Interviewer: The target is acyl dehydratase from Mesotoga: MKFEDFFVGQSFSTRRKITAEMVDSFANLTGDRNPVHTDEEFARKSRFGRRIAHGMLSVGIISAILGNEFPGPGSIYMKQEVRFLKPIFLEEEVLITIEILEIKVEKKRLSVRTTVEKNNGEMAVDGEALLLFEGE

The starting antibody Fv, numbered sequentially along each chain, is: VH: QVQLQQSGPELVKPGASVKMSCKASGYTFTGYLIGWVKQRTGQGLEWIGEIFPGKGIAYYNEKFKDKATLTADKSSNTAYMQLSSLTSEDSAVYFCARKERALGYAMGYWGQGTTVTVSS VL: DIELTQSPASLSASVGETVTITCRASGNVFTHLAWYQQKQGKSPQLLVYKASNLADGVPSRFSGSGSGTQYSLKINSLQPEDFGSYYCQHLVTFPQYTFGGGTKLEIK

Folding the sequences together gives this model.
């Protein structure tokens, strides 16, 4: 993609399954072993009733999509605001959507909405990223 | 009042090309995606692709990427679709429609359709 | 690619009846599903967007529901103007926005 090709309202969506392996790997990698993520019995007794994914795992997946798919290679992450609205359960499939909100041509920057939806359409994650685009 | 006015019927020969138009009025043409849909007689609806007239950027269903070419003319508020290498399979009604970002990109306003008939 | 299977393919009903048309997706469409009505010889018209939201001007006797892979359009108290064809469409997997095969609703 060339910077000149982007437009406000342009969007990209992709499906991802949030697996137990991903959650366990994220806990090991980051040291975030909060038992709501890592301990079946603790999570069962919690307000969630099941183990849940780290909210920040979702942001990591968003980062990968921004860099690999849309806007794609050349994207440089400058800022991310995020709200965690609903839990994502292990083995749940989610829809991740990136939508261009604003284009700053002078500085080659994109503001994008970053969302994660559950299968019933509920918003689990809603956020906004600012990117510098140094692609073609 | 949003309107999409499509060009009239086309009778064309196999192997030829045809270019049809979709003239927009009642809104800012360059601000909305225009989708294109095929419907063969007695058949369902089939997604062809879409164009953003503000940038002239088109996206295609893989099935149609070598068949259809989408363009737009900002000065006349008109989107175009060209079909190439026509066969009897291309005989259909072709619709343009404005996609509604606020409605999850569903198509809220439709043209009346252009009938293309490919005959030998 | 996500395929949409509508059922029934055709349906006969009387004015005043309530009918339900279903749309099954081969993969999750996350409520990104629209319903269109097409009367014979006319353009399609949007009825429902995002699975359950009525488009402007659509009578409240229409309702959409569903999530995941299973979606429905319900028409309460059929009116003469409701007879025609109905199509679902998903808006999830860019750029392959597939339609269902359609349901023809005929007067009994």
């Amino acid at each position: 993609m060339k910077f000149e090709d982007f437009f406000v309202g342009q969007s990209f969506s992709t499906r991802r399954k949030i697996t137990a392996e991903m959650v366990d790997s994220f806990a090991n990698l980051t040291g975030d072993r909060n038992p709501v993520h890592t301990d079946e019995e603790f999570a069962r007794k919690s307000r969630f009733g099941r183990r849940i994914a780290h909210g920040m795992l979702s942001v990591g997946i968003i980062s990968a999509i921004l860099g690999n798919e849309f806007p794609g290679p050349g994207s440089i992450y400058m800022k991310q605001e995020v709200r965690f609205l609903k839990p994502i359960f292990l083995e749940e499939e989610v829809l991740i959507t990136i939508e261009i909100l604003e284009i700053k041509v002078e500085k080659k920057r994109l503001s994008v909405r970053t969302t994660v939806e559950k299968n019933n359409g509920e918003m689990a994650v809603d956020g906004e990223a600012l990117l510098l685009f140094e692609g073609e | 009042q949003v309107q999409l006015q499509q060009s009239g019927p086309e009778l064309v020969k196999p192997g030829a090309s045809v270019k049809m138009s979709c003239k927009a009025s009642g809104y800012t043409f360059t601000g909305y995606l225009i989708g294109w849909v095929k419907q063969r007689t007695g058949q369902g609806l089939e997604w062809i692709g879409e164009i953003f007239p503000g940038k002239g950027i088109a996206y295609y269903n893989e099935k149609f990427k070598d068949k259809a070419t989408l363009t737009a003319d900002k000065s006349s508020n008109t989107a175009y679709m060209q079909l190439s290498s026509l066969t009897s399979e291309d005989s259909a009604v072709y619709f343009c429609a404005r996609k509604e970002r606020a409605l999850g990109y569903a198509m809220g306003y439709w043209g009346q359709g252009t009938t293309v008939t490919v005959s030998s | 690619d996500i395929e949409l299977t509508q059922s029934p393919a055709s349906l006969s009903a009387s004015v005043g009846e309530t009918v339900t048309i279903t749309c099954r997706a081969s993969g999750n469409v996350f409520t990104h599903l629209a319903w269109y009505q097409q009367k014979q010889g006319k353009s399609p018209q949007l009825l429902v967007y995002k699975a359950s939201n009525l488009a402007d001007g659509v009578p409240s006797r229409f309702s959409g529901s569903g999530s995941g892979t299973q979606y429905s359009l319900k028409i309460n108290s059929l009116q003469p103007e409701d007879f025609g064809s109905y199509y679902c469409q998903h808006l999830v997997t860019f750029p392959q926005y597939t339609f269902g095969g359609g349901t023809k609703l005929e007067i009994k």

None of these binders has been made or tested, so every structure and binding effect is a prediction.

I'm worried heavy-chain Ile57Val/Gly104Tyr might wreck binding. Should I be?

Designer: Yes, binding is predicted to worsen greatly. Ile57 starts against target Asp5, while Gly104 has no steady contact. The variant cannot be placed reliably on the target, so contacts don't explain the loss.

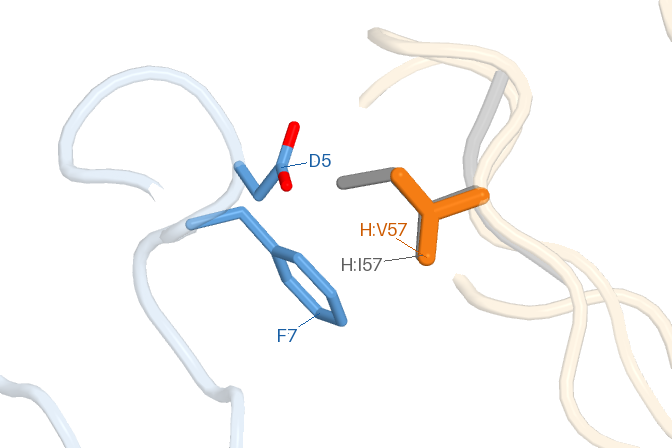
Heavy-chain Ile57Val overlaid on the earlier pose near target Asp5 and Phe7, with the old side chain gray, the new orange and the target blue. In every panel, a dashed line is a polar contact in that particular model; a bond that most other predictions lack is treated as absent in the text.

Interviewer: What's the binding outcome of heavy-chain Lys55Tyr/Tyr105Thr with light-chain Thr31Ser?

Designer: A large predicted reduction, with no dependable pose. Originally, Lys55 rests on target Phe7, Thr31 meets target Asn120, and Tyr105 hydrogen-bonds to the target's Glu99 and Gly9 backbone. Disturbing any of these could be responsible.

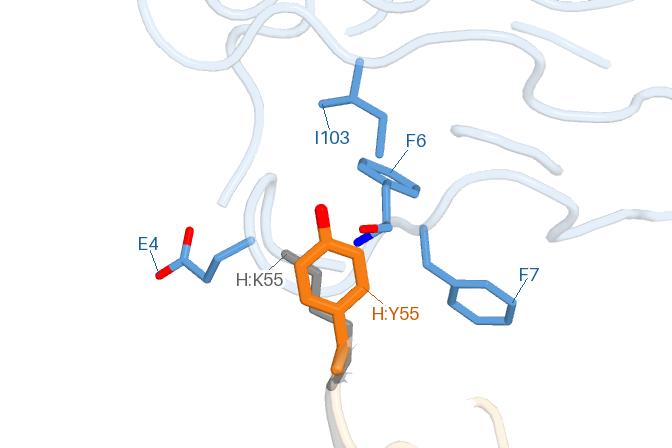
Heavy-chain Lys55Tyr near target Glu4, Phe6 and Phe7.

Interviewer: Would heavy-chain Ile57Val with light-chain Thr93Asn/Phe94Pro bind weaker than the start, or stronger?

Designer: Stronger, by prediction, so this becomes the working design. Thr93 only grazes target Arg15, whereas Asn93 hydrogen-bonds to the backbone of target Ser11, an amide plausibly suiting that strand. Pro94 brushes target Ser13, Val57 keeps target Asp5, and heavy-chain Lys55 gains a hydrogen bond to the target's Phe6 backbone.

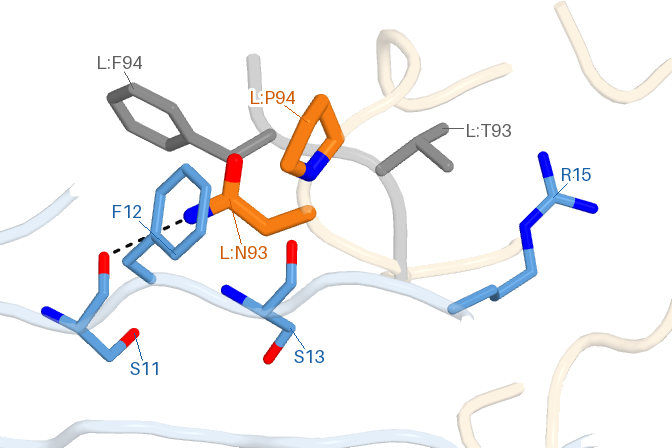
Light-chain Thr93Asn/Phe94Pro near target Ser11, Ser13 and Arg15.

Interviewer: Should I worry about heavy-chain Phe52Tyr/Val57Ile?

Designer: Yes, predicted binding falls sharply. Position 52 still lies against target Phe7, and 57 against target Asp5. The added hydroxyl or carbon may fit poorly, but the unchanged contacts don't show why.

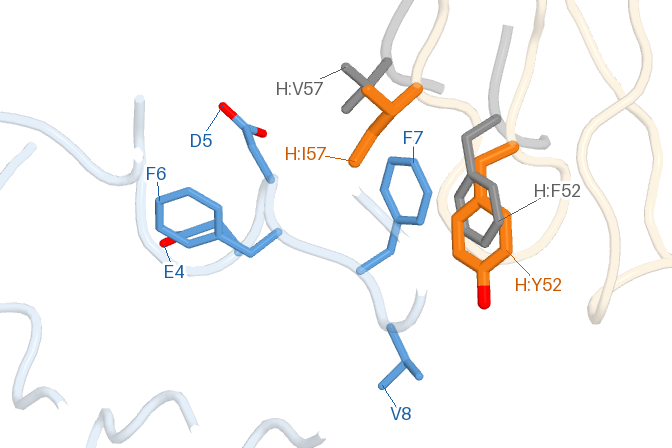
Heavy-chain Phe52Tyr/Val57Ile near target Asp5 and Phe7.

Interviewer: What comes of heavy-chain Arg101Glu with light-chain Phe30Tyr?

Designer: A large computed loss, without a trustworthy pose. Arg101 forms a salt bridge with target Glu99, so glutamate probably turns attraction into repulsion. Phe30 nestles among target Arg15, Glu93, Val94, Leu95, Lys118 and Asn119, where a hydroxyl could also be costly.

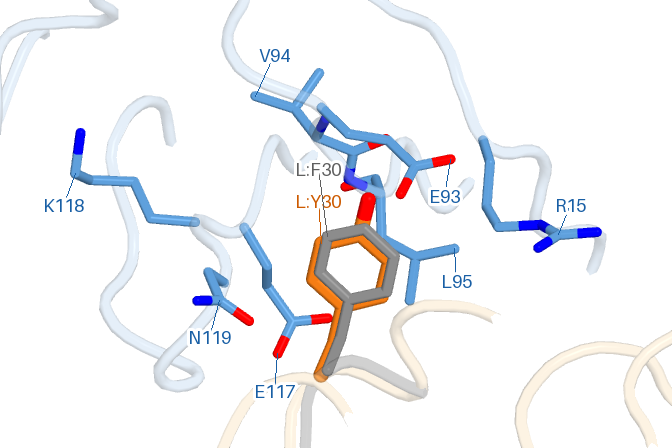
Light-chain Phe30Tyr overlaid on the earlier pose near target Glu93, Leu95 and Lys118.

Interviewer: Is heavy-chain Phe52His with light-chain Gly27Tyr/Asn28Asp/Pro94Asn weaker or stronger than the working design?

Designer: Much weaker, the predictions say. His52 stays on target Phe7 and Tyr27 settles against target Arg15, but Asp28 loses asparagine's hydrogen bond to target Asn119, perhaps because its side chain cannot donate one. Asn94 has no steady contact. Heavy-chain Lys55 also loses its backbone bond, while heavy-chain Val57 and light-chain Ile2 leave target Asp5 and Arg15, respectively.

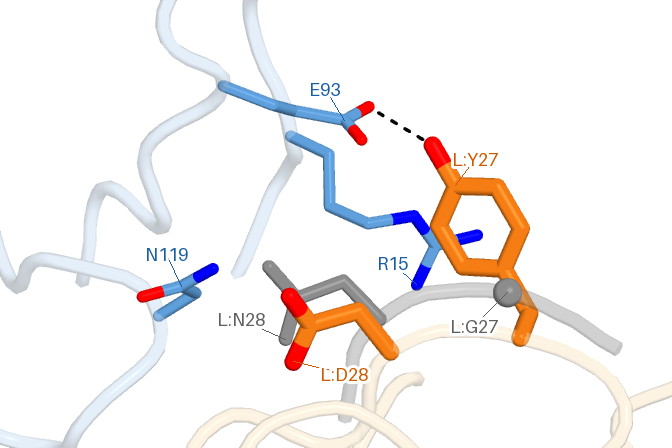
Light-chain Gly27Tyr/Asn28Asp near target Arg15 and Asn119.

Interviewer: Could heavy-chain Ala58Thr/Gly104Tyr/Gly108Ala with light-chain Pro94Gln wreck binding?

Designer: No, it is predicted to enhance it, and these changes carry forward. The contacts explain little: the heavy-chain positions have no steady contact before or after, and position 94 merely brushes target Ser11 instead of Ser13. Replacing glycines might stiffen the heavy-chain loop. Yet Val57 and Tyr104, now both present, fare badly in the first variant, so context evidently matters.

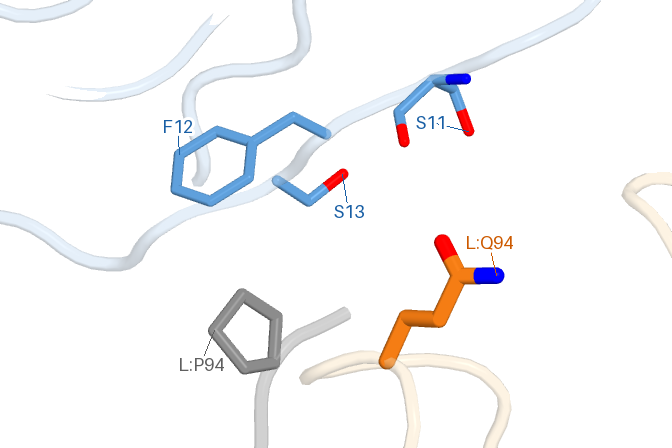
Light-chain Pro94Gln near target Ser11 and Ser13.

Interviewer: What's the outcome of heavy-chain Phe52Leu with light-chain Phe30Tyr?

Designer: A steep predicted reduction, with no reliable placement. Leucine removes the aromatic ring facing target Phe7, and tyrosine adds polarity to the ring beside target Val94 and Leu95. Either might spoil the fit.

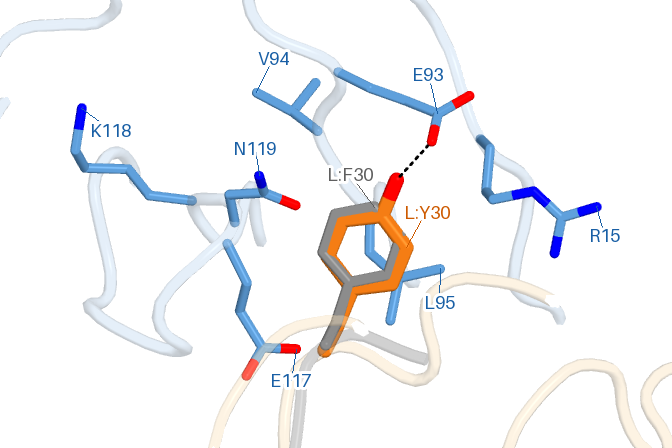
Light-chain Phe30Tyr near target Val94, Leu95 and Asn119.

Interviewer: Would heavy-chain Phe52Tyr with light-chain Phe30His/Val92Ile bind weaker or stronger?

Designer: Far weaker, as modelled. Tyr52 keeps target Phe7, and Ile92 gains packing against target Arg15 and Leu95. His30 hydrogen-bonds to the target's Lys118 backbone but gives up packing against that residue and Asn119. Light-chain Asn28 and Asn93 gain hydrogen bonds too, so extra polar contacts apparently don't compensate for altering the phenylalanines.

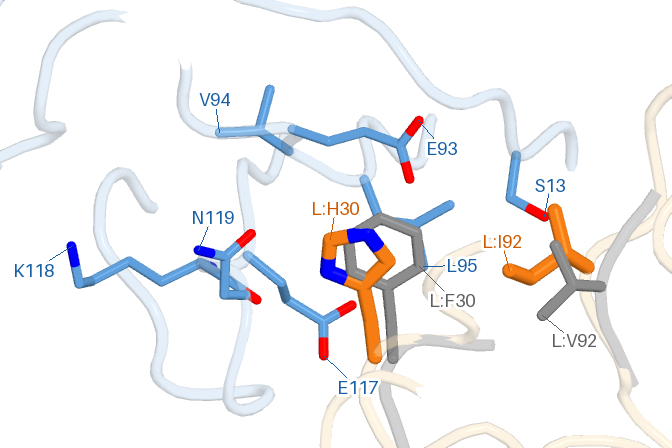
Light-chain Phe30His/Val92Ile near target Leu95 and Lys118.

Interviewer: Should heavy-chain Phe52Lys/Val57Asp with light-chain Phe30Trp concern me?

Designer: Yes, binding is expected to be much worse, and no convincing pose emerges. Phe52 and Val57 both cover target Phe7, which charged replacements probably suit poorly. Asp57 could also repel target Asp5, and tryptophan may be too bulky for Phe30's niche.

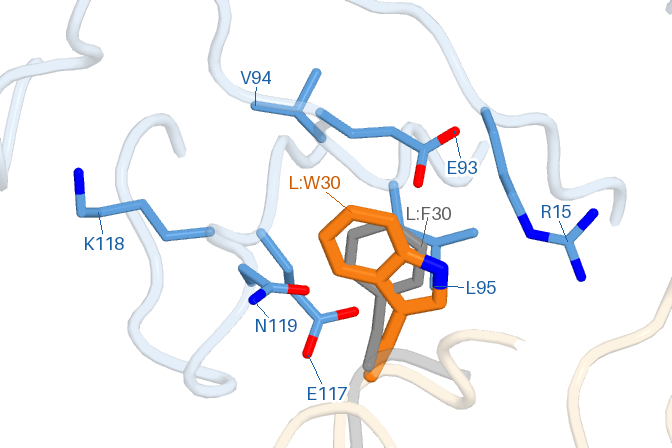
Light-chain Phe30Trp near target Arg15, Leu95 and Lys118.

Interviewer: What happens with heavy-chain Phe52Tyr/Arg101Met and light-chain Thr31His?

Designer: A predicted reduction. Met101 keeps arginine's packing against target Gly9 but loses the salt bridge to target Glu99, a plausible cost. Tyr52 stays on target Phe7. His31 adds a hydrogen bond to the target's Asn120 backbone, while light-chain Asn28 and Ser67 lose their packing against that loop.

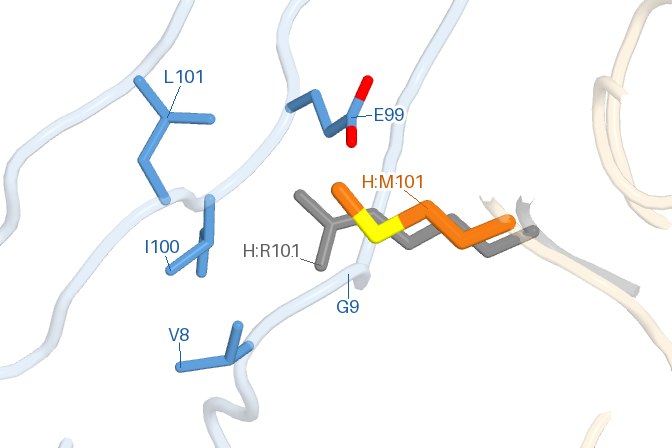
Heavy-chain Arg101Met near target Gly9 and Glu99.

Interviewer: Does light-chain Phe30His/Thr31Tyr come out weaker or stronger?

Designer: Much weaker in the prediction, with its placement uncertain. Histidine is smaller and more polar than the well-enclosed Phe30, and tyrosine may crowd target Asn120 and Gly121, where Thr31 fits.

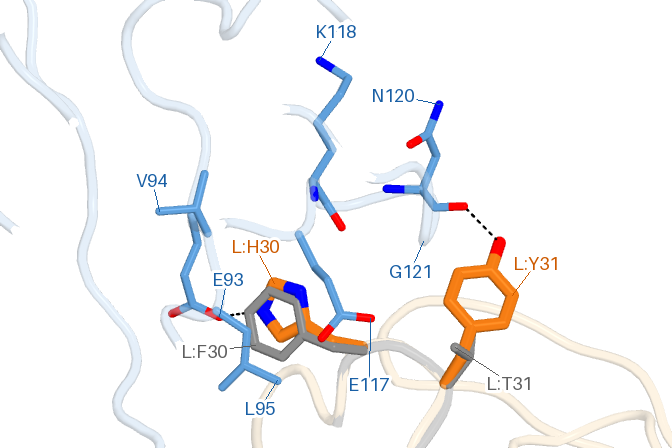
Light-chain Phe30His/Thr31Tyr near target Leu95, Asn120 and Gly121.

Interviewer: Might heavy-chain Phe52Tyr with light-chain Val92Ile/Asn93His damage binding?

Designer: Yes, the computed loss is large. Asn93 has no steady contact in the working design, whereas His93 hydrogen-bonds to target Arg15. Ile92 leans on target Leu95, and Tyr52 retains target Phe7. However, heavy-chain Val57, Tyr59 and Arg101 lose their respective links to target Asp5, Gln10 and Glu99, which may outweigh the gains.

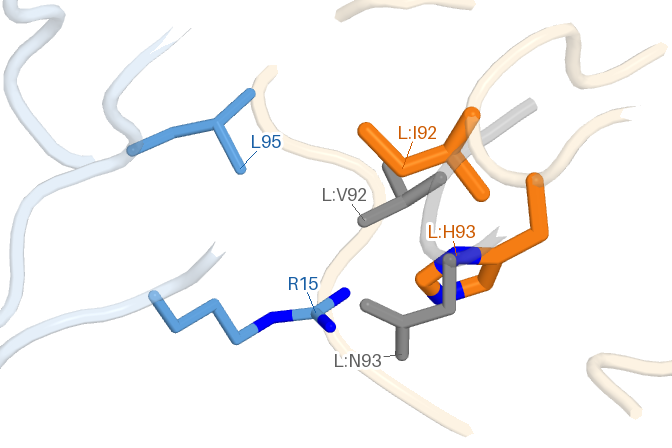
Light-chain Val92Ile/Asn93His near target Arg15 and Leu95.

Interviewer: What's the result of heavy-chain Leu33Pro with light-chain Asn28Asp/Phe30Tyr?

Designer: A large predicted drop, without a credible pose. Leu33 only skims target Phe7, but proline could distort the binder's backbone. Asn28 and Phe30 both lie against target Asn119, so their replacements may unsettle that patch.

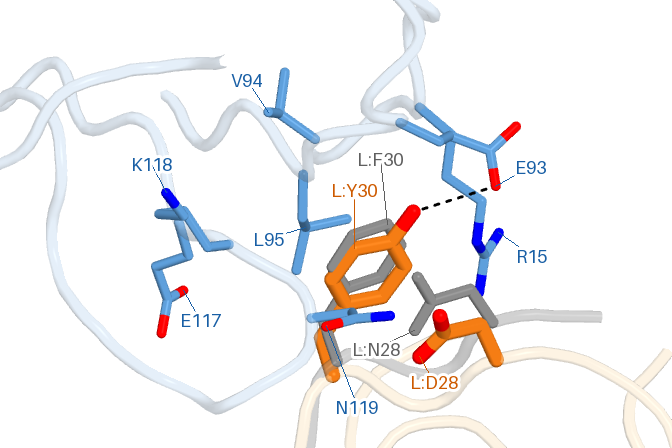
Light-chain Asn28Asp/Phe30Tyr near target Arg15, Glu93 and Asn119.

Interviewer: Would heavy-chain Tyr105Lys with light-chain Asn93Met bind weaker or stronger?

Designer: Stronger, by prediction, and both join the working design. Lys105 trades tyrosine's hydrogen bonds to target Gly9 and Glu99 for one to target Ser11. Met93 replaces an unengaged asparagine and lies along target Ser13, Thr14 and Arg15. Its flexible, nonpolar side chain plausibly suits that strand's surface, though neither change can be credited alone.

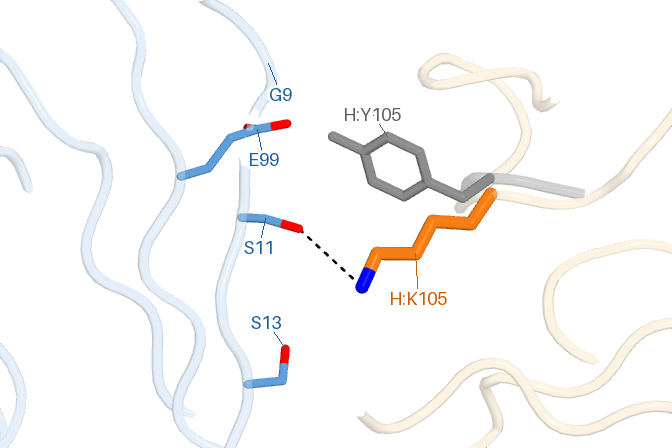
Heavy-chain Tyr105Lys near target Gly9, Ser11 and Glu99.

Interviewer: Should I worry about heavy-chain Phe52Tyr/Lys55Arg with light-chain Phe30Tyr?

Designer: Yes, predicted binding worsens greatly. Tyr52 and Tyr30 keep their packing partners, and Tyr30 adds hydrogen bonding to target Glu93. Arg55 extends backbone bonding to target Phe3 but leaves target Phe7. Light-chain Ile2, Asn28 and Thr31 lose packing against target Arg15, Asn119 and Asn120, respectively, so the new bonds may come at the expense of a close fit.

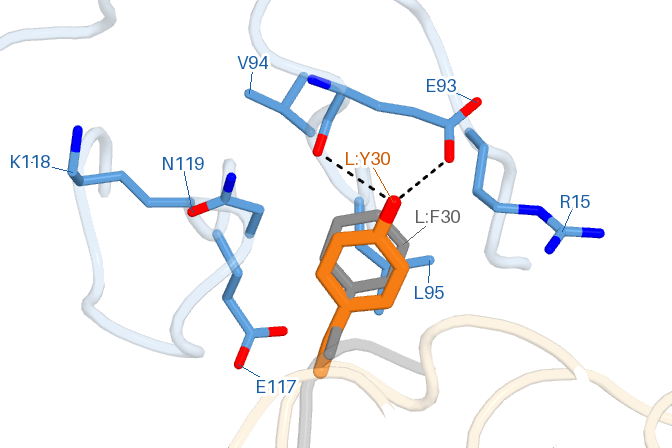
Light-chain Phe30Tyr near target Arg15, Glu93 and Asn119.

Interviewer: Which design is best overall?

Designer: The one carrying heavy-chain Ile57Val/Ala58Thr/Gly104Tyr/Tyr105Lys/Gly108Ala and light-chain Thr93Met/Phe94Gln. Its interface is confidently modelled, and it is predicted to bind far better than the start.

Its sequence is: VH: QVQLQQSGPELVKPGASVKMSCKASGYTFTGYLIGWVKQRTGQGLEWIGEIFPGKGVTYYNEKFKDKATLTADKSSNTAYMQLSSLTSEDSAVYFCARKERALYKAMAYWGQGTTVTVSS VL: DIELTQSPASLSASVGETVTITCRASGNVFTHLAWYQQKQGKSPQLLVYKASNLADGVPSRFSGSGSGTQYSLKINSLQPEDFGSYYCQHLVMQPQYTFGGGTKLEIK

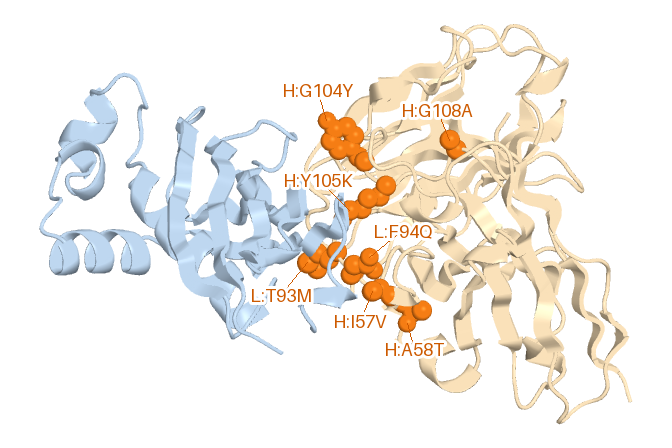
The final complex, with the target pale blue, the binder pale orange and side chains that differ from the start as orange spheres.

Interviewer: What does this target want from a binder?

Designer: The predictions favor phenylalanine at light-chain 30, in the niche around target Val94, Leu95 and Lys118, and at heavy-chain 52, against target Phe7. Every variant replacing either fares worse, even with tyrosine, although each carries other changes too.

On the heavy chain, they favor arginine at 101 opposite target Glu99, lysine at 55 reaching the backbone of target Glu4 and Phe6, and compact valine at 57. Tyr59 and Lys105 supply hydrogen bonds to target Gln10 and Ser11. On the light chain, they favor methionine at 93 along the target's strand, with small, neutral Asn28 and Thr31 against the target's Asn119 to Gly121 loop. Light-chain His32 and Lys50 engage target Glu117, though no variant probes them.

The predictions argue against acidic residues facing target Asp5 or Glu99, and against resizing or adding polarity to either phenylalanine, even when that buys a hydrogen bond.